The target is a nuclear transport factor 2 family protein from Acidobacteriaceae, or possibly one domain of it. The site lies across two helical stretches, their adjoining loops and nearby strands, and the binder is a 122-residue nanobody.

Target sequence: MVPSNLAANWIASWNSHDLDRVLAFYTDDFEMSSPHIVNIMGEPSGTLYGKPAIRAYWERAMGLFPGLHFTLETVYTGANSVVICYTNQAGRRCGEILFFNDEGKCFRSAGHYE

Starting nanobody: QVQLQESGGGLVQPGGSLTLSCAASGYDFGNPVIGWFRQAPGKENEGVAAITLVAGLTTYADSVKGRFTISRDNAKDTVYLRMNSLKPEDTAIYYCASGMFGSIDPDDFDYWGQGTQVTVSS

Computed backbone of the complex, before any changes:
Amino acid sequence: MVPSNLAANWIASWNSHDLDRVLAFYTDDFEMSSPHIVNIMGEPSGTLYGKPAIRAYWERAMGLFPGLHFTLETVYTGANSVVICYTNQAGRRCGEILFFNDEGKCFRSAGHYE
Amino acid sequence: QVQLQESGGGLVQPGGSLTLSCAASGYDFGNPVIGWFRQAPGKENEGVAAITLVAGLTTYADSVKGRFTISRDNAKDTVYLRMNSLKPEDTAIYYCASGMFGSIDPDDFDYWGQGTQVTVSS
């Protein structure tokens, strides 16, 4: 069961700029996809696997966006997933889908941008 | 707000070379892809080349592959398109644009320059 406050906690974790808090949502081997992965890490698939690679990507991204701040807009709940809709610090509307295993950890996620 | 200005267009003979520049101001990494596009008389706007501004990953249209090179000066807000072995078919108004996605599809690009004319003629 995905907690009703998961999205707010996810947003707060990103806004803390503390990647240990963010990574605590995820399995050690989780998959992450984003157009930013192509542009920042040079991975043409746009996909990375596992905490070490994805932490490196997120560290580099946070260096490029030091004013990072997400404002939660709405949340859509699926069977084993949520879509977190938010606005970033530049006013761009964004969506993040997170898929959860039976232990309540995210094993796959993807970022989406307007 | 991102603003883009092309320069370096002109008249060149077939087989010649030309380098276009795209100067960006107000740039942010929210639109981390710069692309070059062209529109010939009577034709649709088509993608030529694109570069991701952090990783430097490039994409080229098949028609220019091996002849054109896109690059960025990381110390400056300028992206270049070096065009070699120019053909009459390369005659067009060339535009630079910025967008989110690493593609050469014009629909993926949000901010556009005013264009610079390239004419390849004997």

All structures and outcomes here are computed, from comparisons of predicted interfaces, and none is measured. Numbering runs sequentially along each chain and follows no antibody scheme.

At the outset, the nanobody's CDR1 meets target Leu64, Phe65, Arg92 and Asn39. CDR2 lies along target Asn39, Ile40 and Pro44, and CDR3 reaches Pro35, His36 and Tyr113. Each design is made from and compared with the best so far, called the reference, which is initially the starting nanobody.

The first design is F29L/V33Y/A55S/L57V. In the reference, binder Phe29 rests against target Leu64 and Phe65, Val33 has no steady contact, Ala55 packs against target Asn39 and shares a backbone hydrogen bond with it, and Leu57 touches target Pro44. The modelled interface deteriorates sharply. The nanobody can no longer be placed with confidence, so no individual substitution can be blamed.

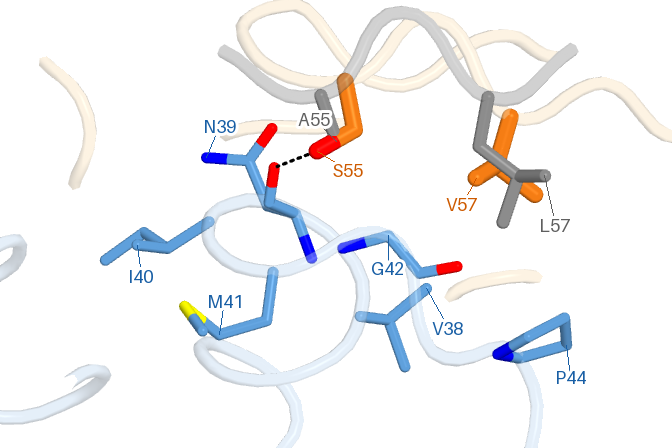
A55S and L57V beside target Val38 to Gly42 and Pro44, with old side chains gray, new ones orange and target residues blue. Throughout, dashed lines are the polar contacts of just the one model drawn; some don't hold up in repeat predictions, and the text doesn't count them.

P32G removes the CDR1 proline that leans on target Asn39. This is expected to hurt badly, and no reliable pose emerges. Glycine gives up both the packing surface and the backbone restraint of proline, and either loss could unsettle the loop.

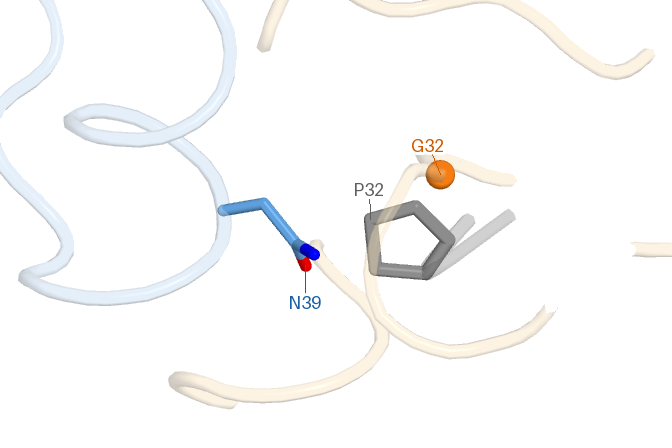
P32G next to target Asn39.

F29W enlarges the aromatic side chain that sits against target Leu64 and Phe65. The modelled interface is essentially unchanged. Tryptophan keeps the same partners, which suggests that this hydrophobic patch has room for a larger ring but offers nothing extra for it.

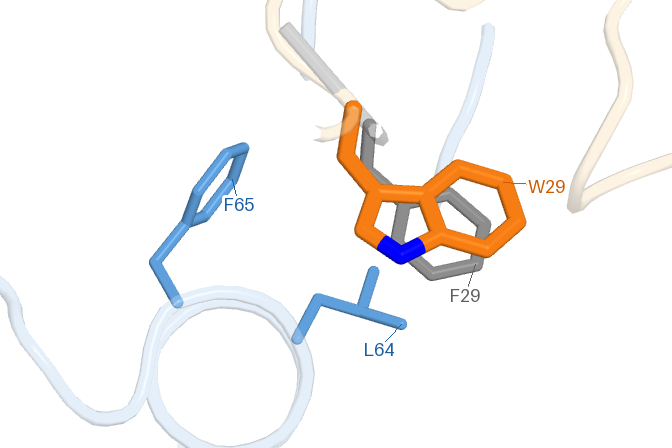
F29W with target Leu64 and Phe65.

F29R/P32E/T52D/A55T alters the binder residue on the Leu64/Phe65 patch together with Pro32, Thr52 and Ala55, all of which pack against target Asn39. The result is a severe deterioration, with no dependable pose. Burying new charges where neutral side chains packed is a plausible cost, though the effects cannot be separated.

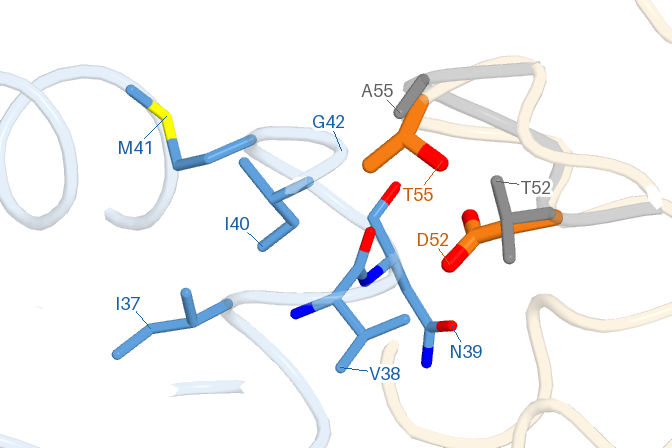
A55T and T52D, laid onto the reference pose, along target Ile37 to Gly42.

In V33L/L57I/G102P/D110N, binder Val33 and Gly102 start without steady contacts, Leu57 touches target Pro44, and Asp110 only grazes target Arg92. The combination is expected to hurt greatly, and the docking becomes uncertain. So little direct contact is involved that an effect on the nanobody's own shape seems possible, for instance from proline constraining CDR3.

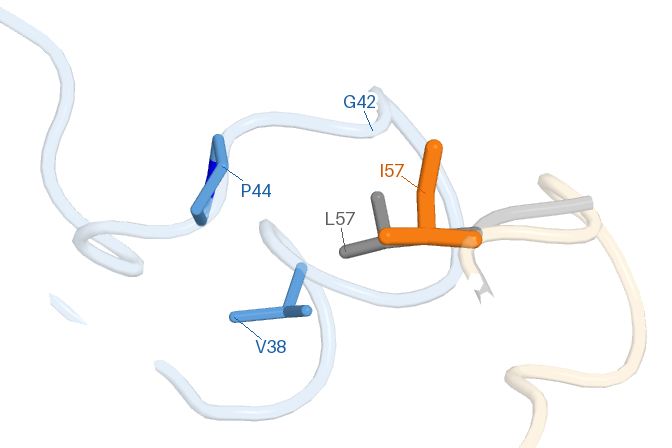
L57I near target Val38, Gly42 and Pro44.

L57D puts a carboxylate in place of the CDR2 leucine that touches target Pro44. The modelled interface deteriorates drastically, leaving no trustworthy pose. Aspartate is a poor partner for a proline ring, and the nearby target Glu43 may also repel it.

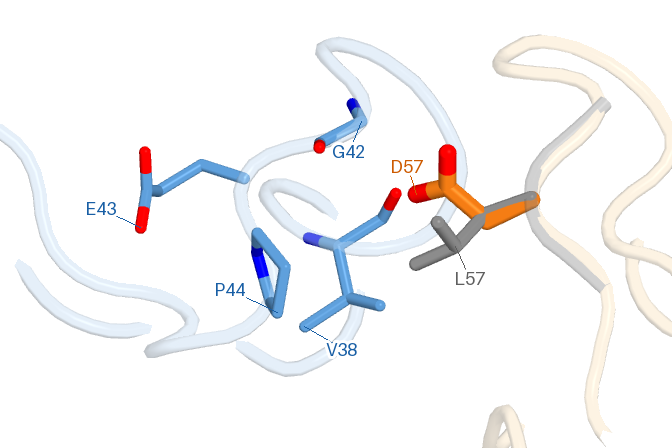
L57D, laid onto the reference pose, with target Val38, Gly42, Glu43 and Pro44.

F29V shortens the binder side chain that spans target Leu64 and Phe65. This is expected to hurt. Valine still touches Phe65 but not Leu64, and the neighbouring binder Gly30 loses its backbone hydrogen bond to target Arg92. Since tryptophan is tolerated here, the likely problem is insufficient reach.

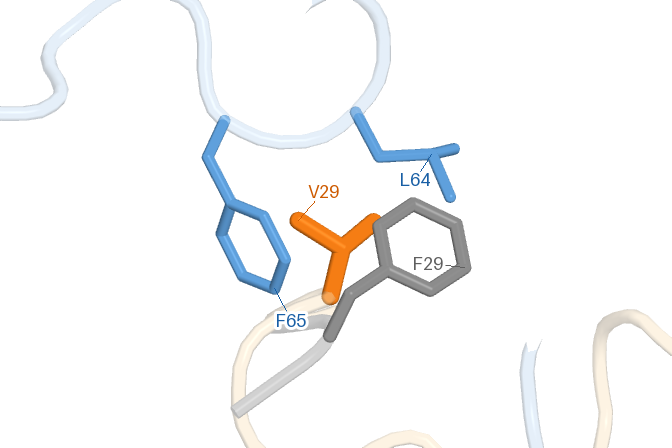
F29V with target Leu64 and Phe65.

V54W replaces a small CDR2 side chain that lies against target Asn39 and Ile40. The modelled interface holds level. Tryptophan retains those contacts and extends to target Leu64 and Phe65, so the contacts alone do not explain the lack of gain.

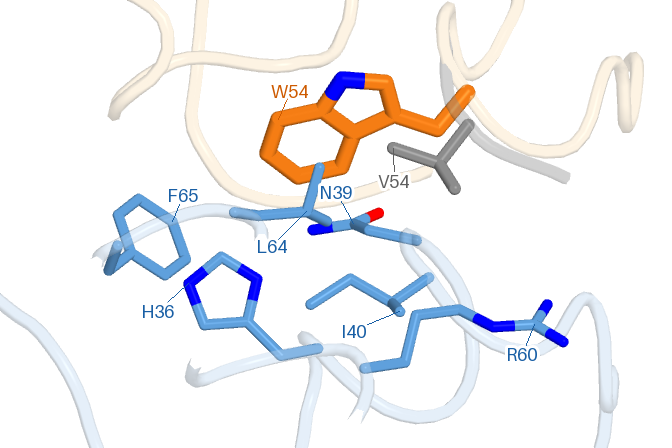
V54W among target His36, Asn39, Ile40, Arg60, Leu64 and Phe65.

G30P changes the CDR1 glycine whose backbone hydrogen-bonds to target Arg92. The modelled interface deteriorates, even though proline preserves that bond and adds packing against target Ala90. The contacts give no reason for this, but the ring may impose a backbone geometry that suits the loop less well.

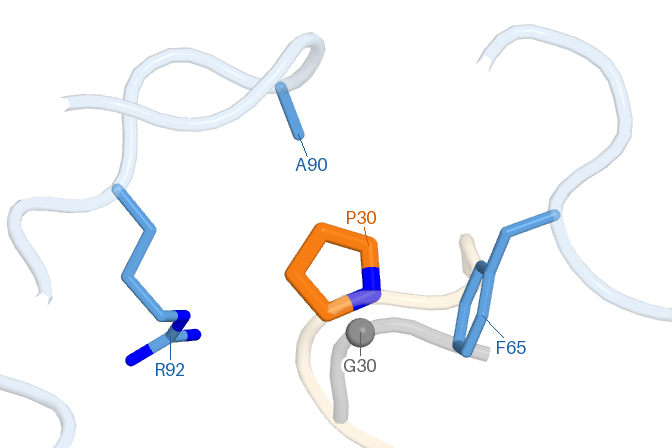
G30P near target Phe65, Ala90 and Arg92.

L57I, now on its own, rearranges the branching of the side chain that touches target Pro44. It makes no appreciable difference. Isoleucine settles against target Gly42 instead, so with the aspartate result in mind, nonpolar character seems to matter more here than exact shape. This substitution is also unlikely to be the sole cause of the earlier V33L/L57I/G102P/D110N result.

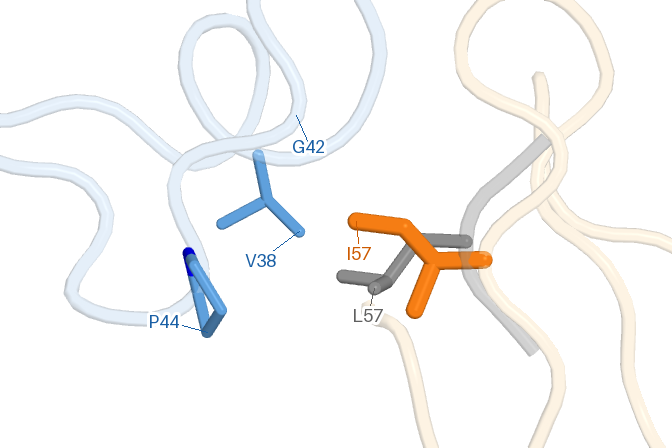
L57I with target Val38, Gly42 and Pro44.

F29M/G30D/M100L/I104L involves both CDR1 and CDR3. Beforehand, binder Phe29 covers target Leu64 and Phe65, Gly30 bonds through its backbone to target Arg92, Met100 packs against target His36 and Tyr113, and Ile104 has no steady partner. The modelled interface improves, and this design becomes the reference, with all four substitutions carried forward.

Met29 keeps the hydrophobic contacts of the phenylalanine. Asp30 retains the backbone bond, forms a salt bridge with target Arg92, hydrogen-bonds to target Asn88 and packs against Ala90 and Arg92. Leu100 adds target Pro35 and Arg92 to the methionine's partners, while Leu104 stays clear of the target. Charge pairing at position 30 and broader packing at position 100 are both attractive explanations, but neither is tested alone.

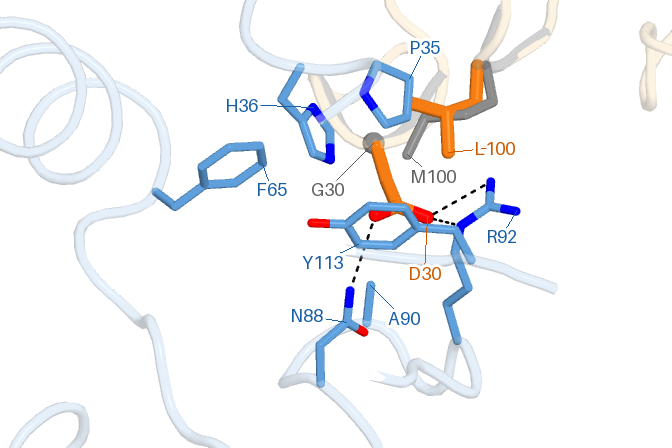
M100L and G30D among target Pro35, His36, Phe65, Asn88, Ala90, Arg92 and Tyr113.

G102F adds an aromatic ring at a CDR3 position that has no steady contact with the target. It is expected to help greatly, and the design takes over as the reference. Phe102 packs against target Val38, probably covering a nonpolar surface that glycine could not reach. Replacing glycine may also make the loop less flexible.

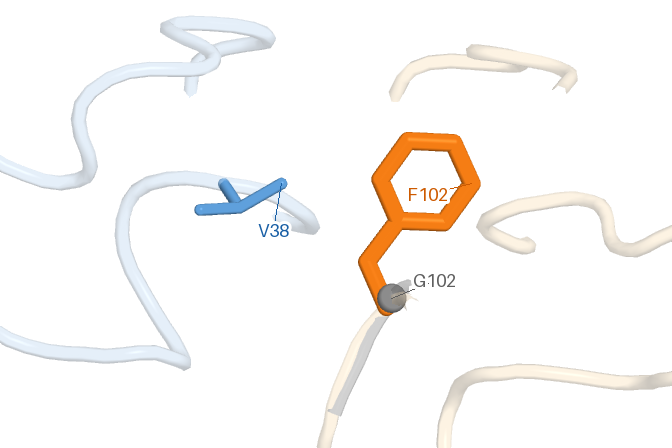
G102F beside target Val38.

D107E lengthens an acidic CDR3 side chain that makes no lasting contact with the target. The effect is neutral, and the reference stands. Glutamate finds no partner either, as one might expect from a conservative change away from the interface.

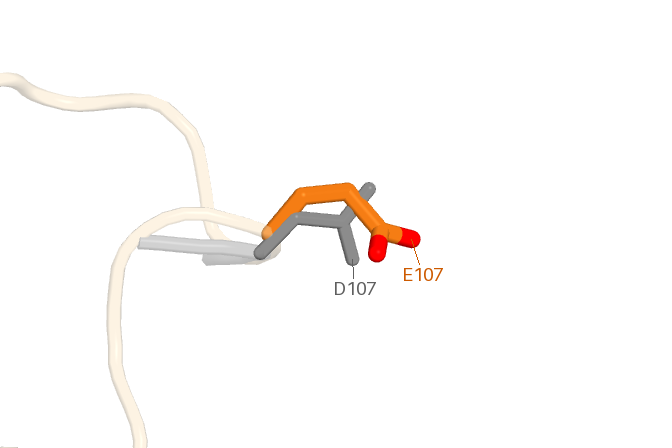
D107E, with no target residue close enough to be drawn.

M29F/D30G/A55T/L100E restores the starting residues at positions 29 and 30 and changes two others. In the reference, binder Met29 lies on target Leu64 and Phe65, and Asp30 engages Asn88, Ala90 and Arg92. Ala55 is bonded to the backbone of target Asn39, and Leu100 sits among Pro35, His36, Arg92 and Tyr113. The modelled interface deteriorates steeply, and the pose is no longer well defined. Phe29 and Gly30 were compatible with the starting pose, so suspicion falls more on a charge in the leucine's largely nonpolar surroundings or on crowding by Thr55, though losing the salt bridge may contribute.

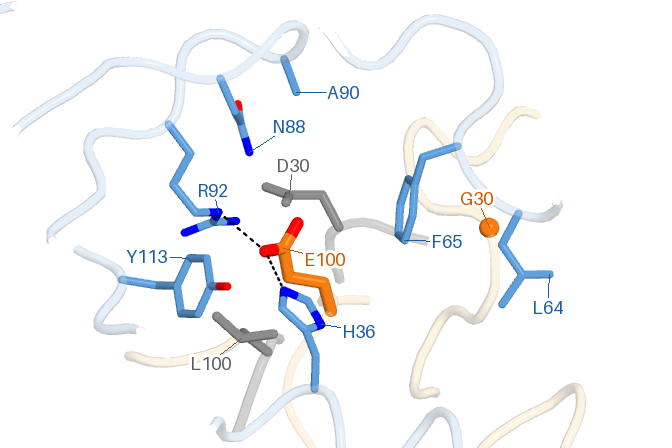
L100E and D30G near target His36, Leu64, Phe65, Asn88, Ala90, Arg92 and Tyr113.

P32L exchanges the CDR1 proline against target Asn39 for a longer, more flexible side chain. The modelled interface improves, making this the new reference. Leu32 keeps Asn39 and also reaches target Phe65, and the contacts around it shift. Binder Met29 trades target Leu64 for His36, and Leu100 gains a backbone hydrogen bond to target Asn39. Meanwhile binder Asn31 loses its hydrogen bond to target Arg92, and Leu53 its backbone bond to Asn39. Taken with the glycine result, this suggests that position 32 needs nonpolar bulk more than proline's rigidity.

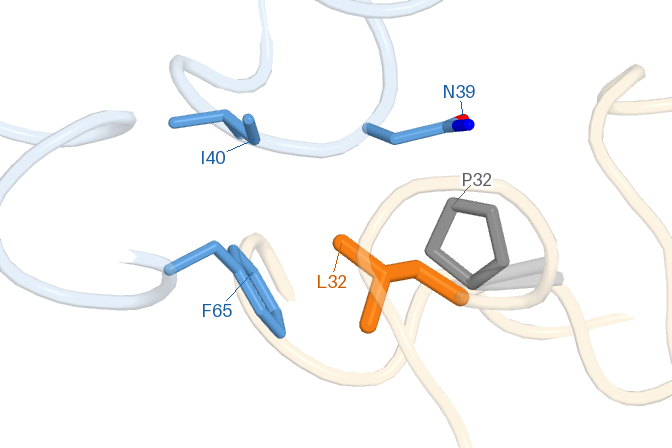
P32L with target Asn39, Ile40 and Phe65.

L32Y/T52G/V54P/L100P touches all three CDRs. Binder Leu32 packs against target Asn39 and Phe65, Thr52 against Asn39, and Val54 against Ile40 and Leu64. Leu100 contacts target Pro35, His36, Arg92 and Tyr113, and its backbone bonds to Asn39. These substitutions are expected to hurt severely, and no convincing pose remains. The prolines could distort their loops, glycine removes a packing side chain and tyrosine may be too large, but their shares cannot be told apart.

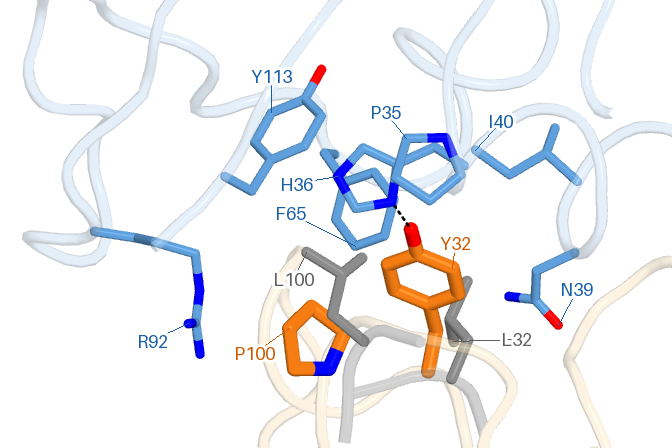
L100P and L32Y among target Pro35, His36, Asn39, Ile40, Phe65, Arg92 and Tyr113.

The best design overall is therefore the one produced by P32L, which carries F29M/G30D/P32L/M100L/G102F/I104L relative to the start. Its modelled interface is much improved over the starting one and is predicted with confidence.

Final nanobody: QVQLQESGGGLVQPGGSLTLSCAASGYDMDNLVIGWFRQAPGKENEGVAAITLVAGLTTYADSVKGRFTISRDNAKDTVYLRMNSLKPEDTAIYYCASGLFFSLDPDDFDYWGQGTQVTVSS

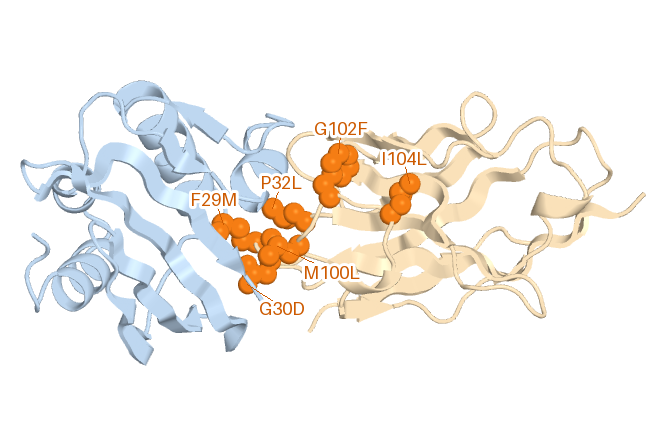
The whole final complex, with the target pale blue, the binder pale orange and side chains that differ from the start as orange spheres.

For this target, the predictions favor nonpolar packing around a few polar anchors. In CDR1, that means a long or aromatic hydrophobic side chain at position 29 against target Phe65, and leucine at 32 between Asn39 and Phe65. Aspartate at 30 pairs with target Arg92 and Asn88, although its benefit is seen only alongside other substitutions. In CDR2, the best design keeps Thr52 against target Asn39, Ala55 bonded to that residue's backbone, Val54 on Ile40 and Leu64, and an aliphatic residue at 57 near Gly42. In CDR3, Leu100 and Phe101 cover the surface around target Pro35 and Tyr113, and Asp110 forms a further salt bridge with Arg92. Phenylalanine at 102, against target Val38, gives the largest predicted gain from a single substitution.

The predictions argue against valine at 29, proline at 30, glycine at 32 and aspartate at 57. Charges or prolines at other packing positions also look risky, though that evidence comes only from combined substitutions. Extra bulk at 29 or 54 is tolerated but brings no predicted gain.